Designing a minibinder against EutQ

The target is ethanolamine utilization protein EutQ.

Target sequence: MTGVTVTKPSYSAAEDRDFGPAKIEHRTAGTALSKLGTYFMVFQEDFYSDPWQLQYEESIFVIKGQLRIREGDKVTVGDPGDLVVLPKGVIVEYGGDIGTEVVLSITPVNWRDEI

Starting binder sequence: QTEEEQKEMLKKLLRAMLKVRLANKRKGRKTYSSKDTMEFVAKEAARSGDEEIMRLYKQVIENQ

All structures and effects on binding below are a prediction model's best guesses, presumably reasonable but never measured.

Binder L13, in the first helix, rests against target P51, W52 and I91. What does L13I do? Predicted binding is far weaker than for the starting design, which remains the incumbent, the best so far. No reliable pose emerges, but isoleucine branches nearer the backbone and may fit this hydrophobic patch less well.

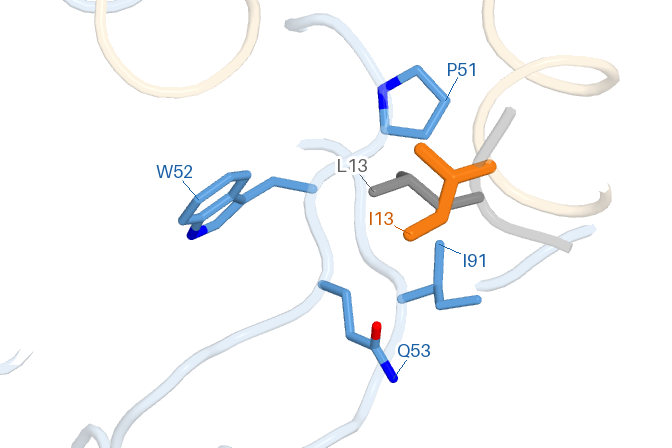
L13I is shown with target P51, W52, Q53 and I91, the old side chain in gray, the new in orange and target residues in blue. Dashes in these pictures mark polar contacts in a single prediction; some don't hold up in repeat predictions, and the text doesn't count them.

What about L13Y, V20F and S33N together? Besides L13, these replace V20, which touches target P51, and loop residue S33, which hydrogen-bonds to target D50. Computed binding goes down sharply, and the binder's placement becomes uncertain. Two new rings could crowd P51, though no single edit can be blamed.

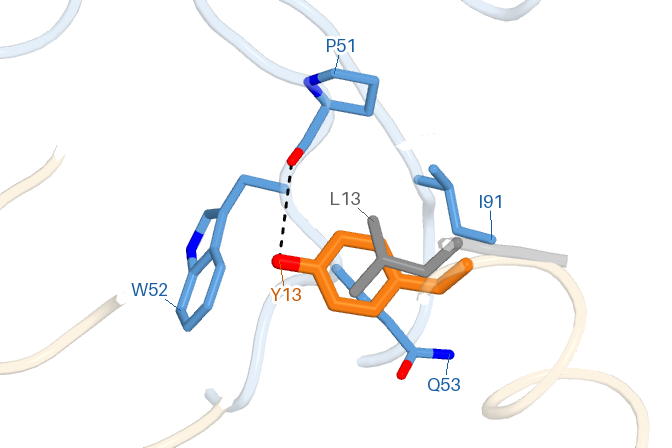
L13Y appears beside target P51, W52, Q53 and I91.

Binder A16 touches target P51, S34 touches target F19, and D36 lies against target W111 while forming salt bridges with target R17 and R112. How do A16G, S34N and D36N fare? They come out far behind in the prediction, without a dependable pose. Glycine may loosen the helix, and a neutral N36 cannot form salt bridges.

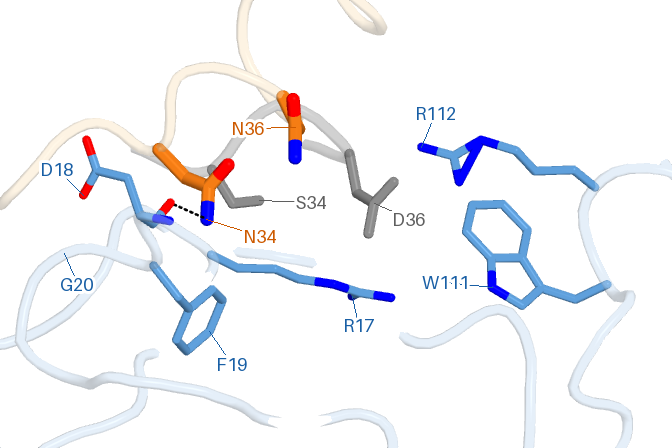
S34N and D36N are drawn with target residues including R17, F19, W111 and R112.

Binder M9 lies against target Q53 and I91, while E8 and A23 have no lasting contacts. What follows from E8K, M9Q and A23E? Predicted binding is stronger, and this design becomes the incumbent. Q9 hydrogen-bonds to the backbone of target G89, and binder K19 gains a salt bridge with target D73, although some contacts with target D50 and F19 disappear. The new polar pairings may outweigh those losses, but the credit belongs to the edits as a group.

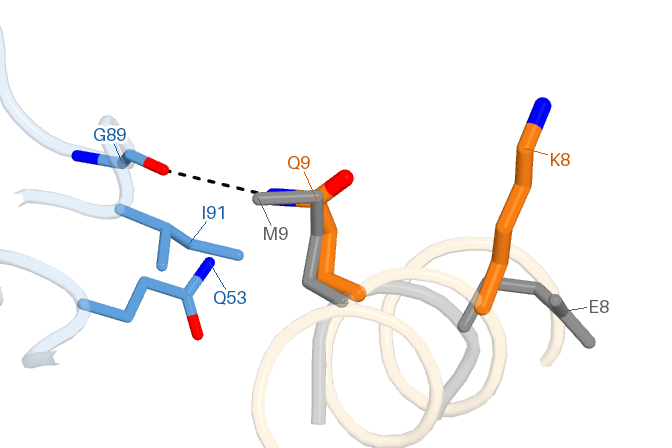
M9Q and E8K are shown with target Q53, G89 and I91.

In the binder's second helix, T37 touches target W52, and F40 meets target W52, Q55 and I115. What happens with T37E and F40L? The pair is predicted to destabilize the complex greatly, leaving no trustworthy pose. A charge against the tryptophan, the loss of an aromatic ring, or both could be responsible.

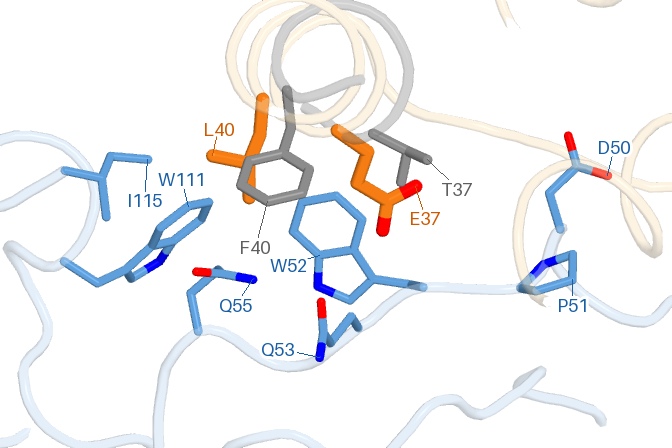
F40L and T37E appear with target residues including W52, Q55 and I115.

Suppose that same threonine against target W52 is edited alone, as T37A. Which way does binding move? Computed binding goes up, and the edit is carried forward. A37 still touches W52, while binder S34 now contacts target D50 and makes a backbone hydrogen bond to it. The smaller side chain may let the neighboring loop settle closer.

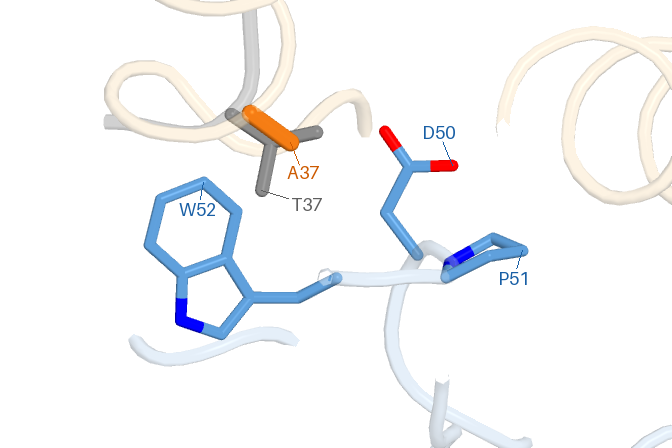
T37A is drawn beside target D50, P51 and W52.

What do A16K and R21K do, given that A16 touches target P51 and R21 forms a salt bridge with target D50? They are predicted to be strongly deleterious. K16 reaches target P51 and I91, and K21 keeps the bridge, but binder Q9 and K19 lose their links to target G89 and D73. The longer side chain at 16 might shift the helix.

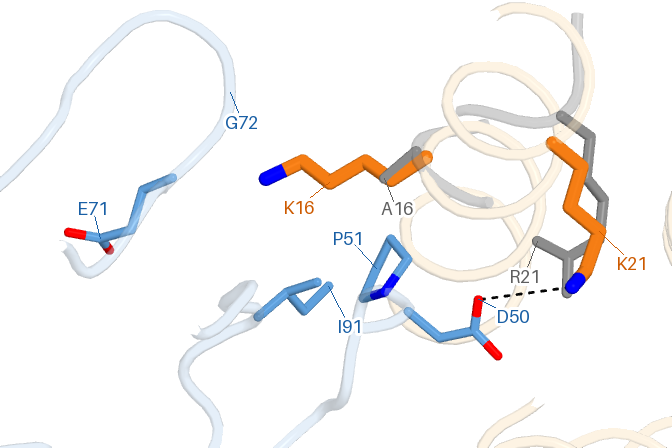
A16K and R21K are shown with target D50, P51, E71, G72 and I91.

Binder E44 has no persistent contact with the target. Does E44Q matter? Predicted binding is weaker, so the incumbent stays. Q44 finds no partner either, and binder F40 gains a contact with target I115, so the contacts do not explain the result.

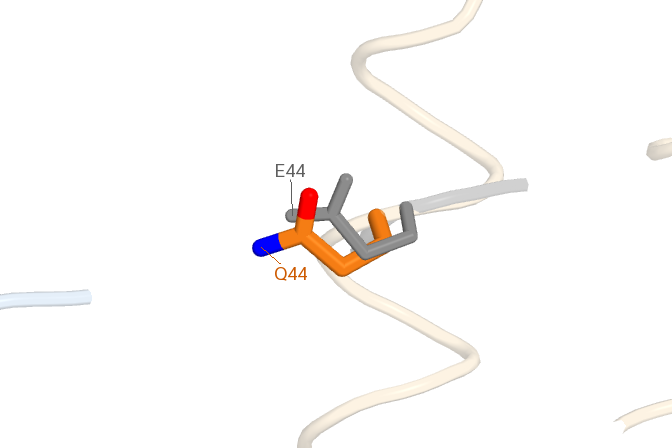
E44Q is shown with no target residue near enough to draw.

Binder K19 pairs with target D73, and V20 rests on target P51. How does a design with K19R and V20N compare? It comes out ahead in the prediction and becomes the incumbent. R19 forms salt bridges with target D73 and E93 and hydrogen-bonds to the backbone of target G72, despite the like charge of target R70 nearby. N20 still touches P51 and adds hydrogen bonds to target E93 and the backbones of target Y48 and S49. Binder E23 now pairs with target R70 and binder R29 touches target F47, while binder K43 loses a hydrogen bond to target I115. The broader polar network probably explains the gain, though neither edit is tested alone.

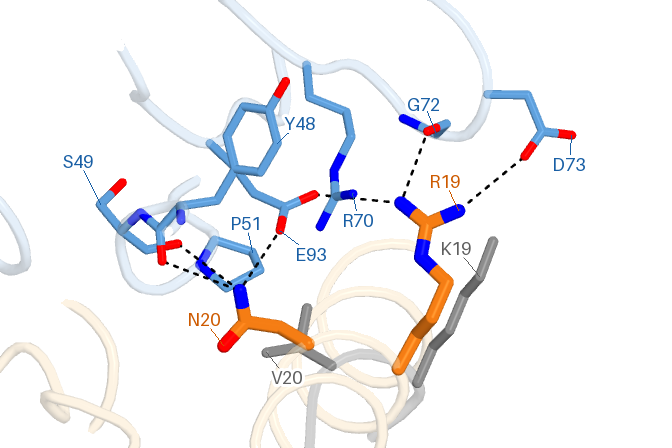
V20N and K19R appear among target Y48, S49, P51, R70, G72, D73 and E93.

Binder L13 sits on target P51, W52 and I91, M17 on target P51, and R29 on target F47. What comes of L13I, M17F and R29W? Computed binding falls steeply, with no well-defined pose. L13I was already unfavorable alone and may suffice to explain this, so little can be concluded about the two aromatics.

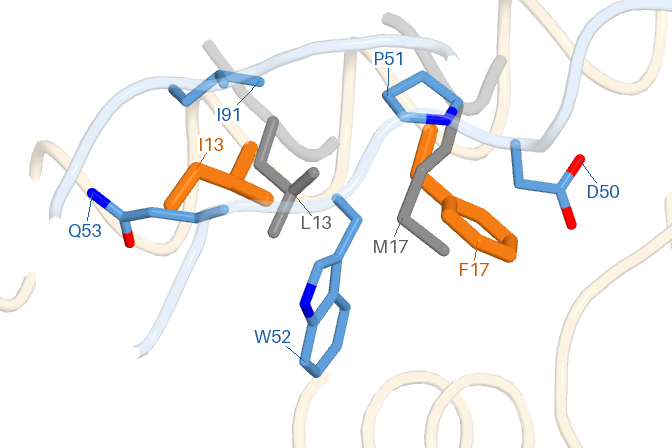
L13I and M17F are drawn with target D50, P51, W52, Q53 and I91.

Binder A37 touches target W52. What if A37F offers that tryptophan an aromatic neighbor? Predicted binding is much weaker, and the binder cannot be placed reliably. Since alanine also outperforms threonine here, there is probably too little room for a ring.

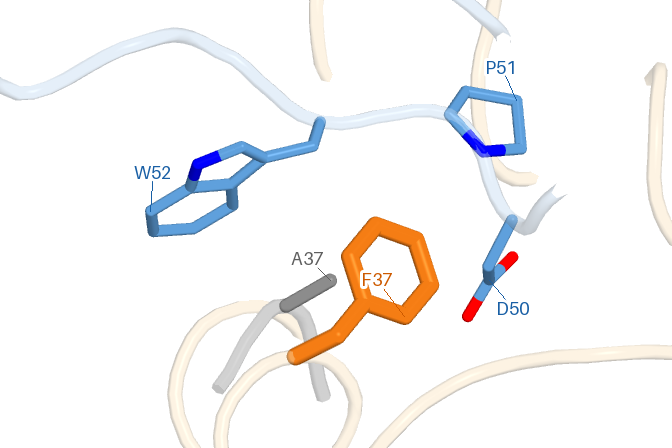
A37F is laid onto the incumbent's pose beside target D50, P51 and W52.

Binder R19 engages target G72, D73 and E93, while D36 touches target W52 and W111 and pairs with target R112. What is the effect of R19Q and D36E? The design comes out far behind in the prediction, its pose uncertain. Glutamine gives up the charge needed for salt bridges, and glutamate, though still acidic, may be too long.

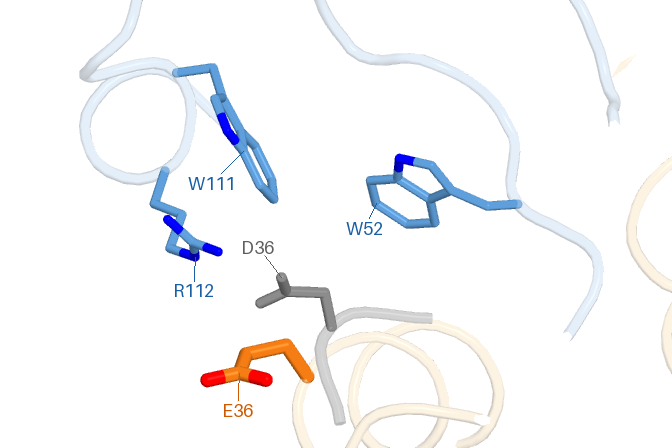
D36E is overlaid on the incumbent's pose with target W52, W111 and R112.

And R21H with D36Y, which replace the partners of target D50 and R112 respectively? These edits are predicted to destabilize the complex severely. Neither new residue holds a contact, binder L13 leaves target W52, and binder R19 loses its hydrogen bond to target G72. The salt bridges plausibly help position both helices.

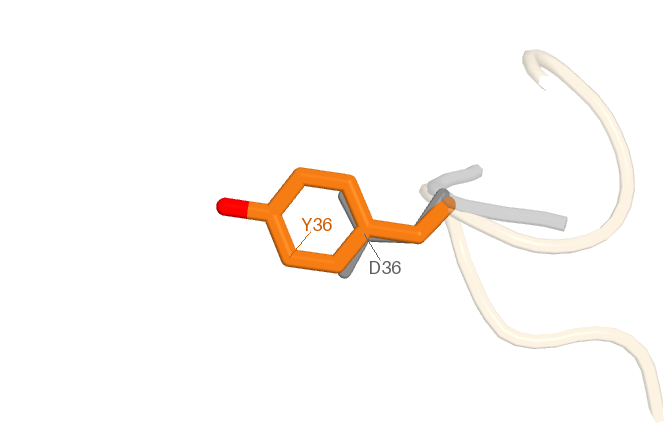
D36Y is shown with the old binder laid onto the new pose and no target residue close enough to draw.

In the binder's loop, R29 touches target F47 and S34 makes a backbone hydrogen bond to target D50. Where do R29K and S34T lead? Computed binding goes down. Both interactions survive, K29 pairs with target D46, T34 touches target F19, and binder D36 pairs with target R17. However, binder R19 loses its bridge to target E93, and N20 its hydrogen bond to target S49. These losses may matter more than the additions.

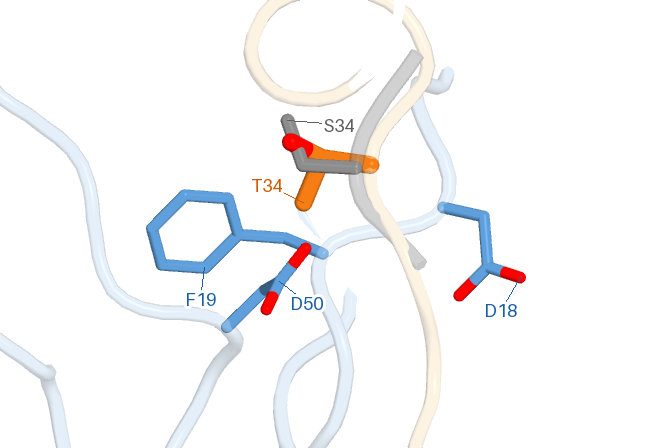
S34T appears with target D18, F19 and D50.

What does L13Y do alone, in place of the leucine against target P51, W52 and I91? It is predicted to be highly deleterious. Y13 keeps those neighbors, reaches target Q53 and hydrogen-bonds to the P51 backbone, so the contacts offer no clear explanation. Perhaps the ring's bulk strains the fit.

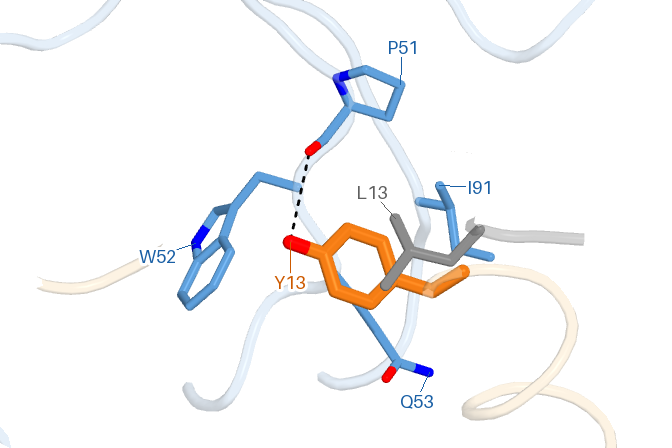
L13Y is drawn against target P51, W52, Q53 and I91.

A37G removes the methyl group that touches target W52. How does the complex respond? Predicted binding is far weaker, with no convincing pose. Glycine likely sacrifices both packing and helix stability.

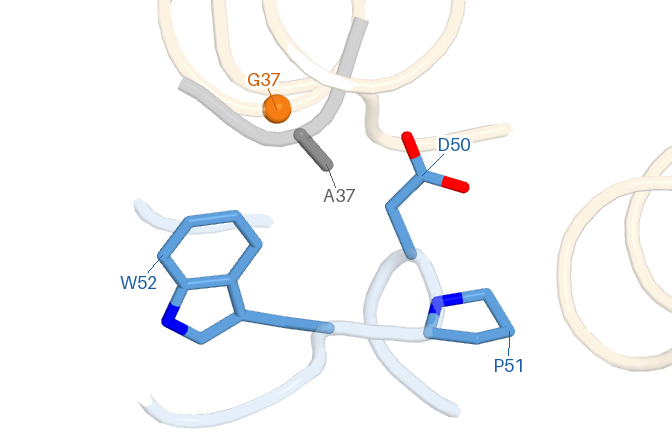
A37G is laid onto the incumbent's pose near target D50, P51 and W52.

The best design overall carries E8K, M9Q, K19R, V20N, A23E and T37A, and its predicted binding is far stronger than the starting design's.

Final binder sequence: QTEEEQKKQLKKLLRAMLRNRLENKRKGRKTYSSKDAMEFVAKEAARSGDEEIMRLYKQVIENQ

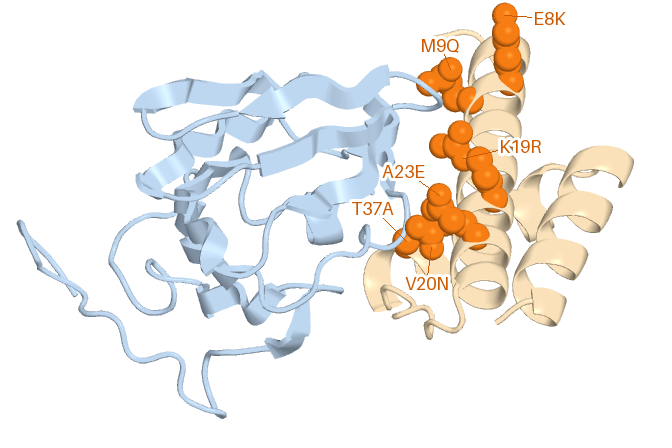
The final complex shows the target in pale blue and the binder in pale orange, with side chains that differ from the start as orange spheres.

The predictions favor a close nonpolar fit around target P51, W52 and I91: leucine at binder position 13 and alanine at 37, accompanied by A16, M17 and F40. Around that core, they favor binder R19 facing target D73 and E93, N20 bonding to the target's backbone at Y48 and S49, and binder R21, E23 and D36 opposite target D50, R70 and R112 respectively. The evidence for these polar choices comes from combined edits.

They disfavor isoleucine or tyrosine at binder position 13, phenylalanine or glycine at 37, and glutamine at 44. They also disfavor combinations that disturb the polar network around binder positions 19 and 20, even when new contacts appear elsewhere.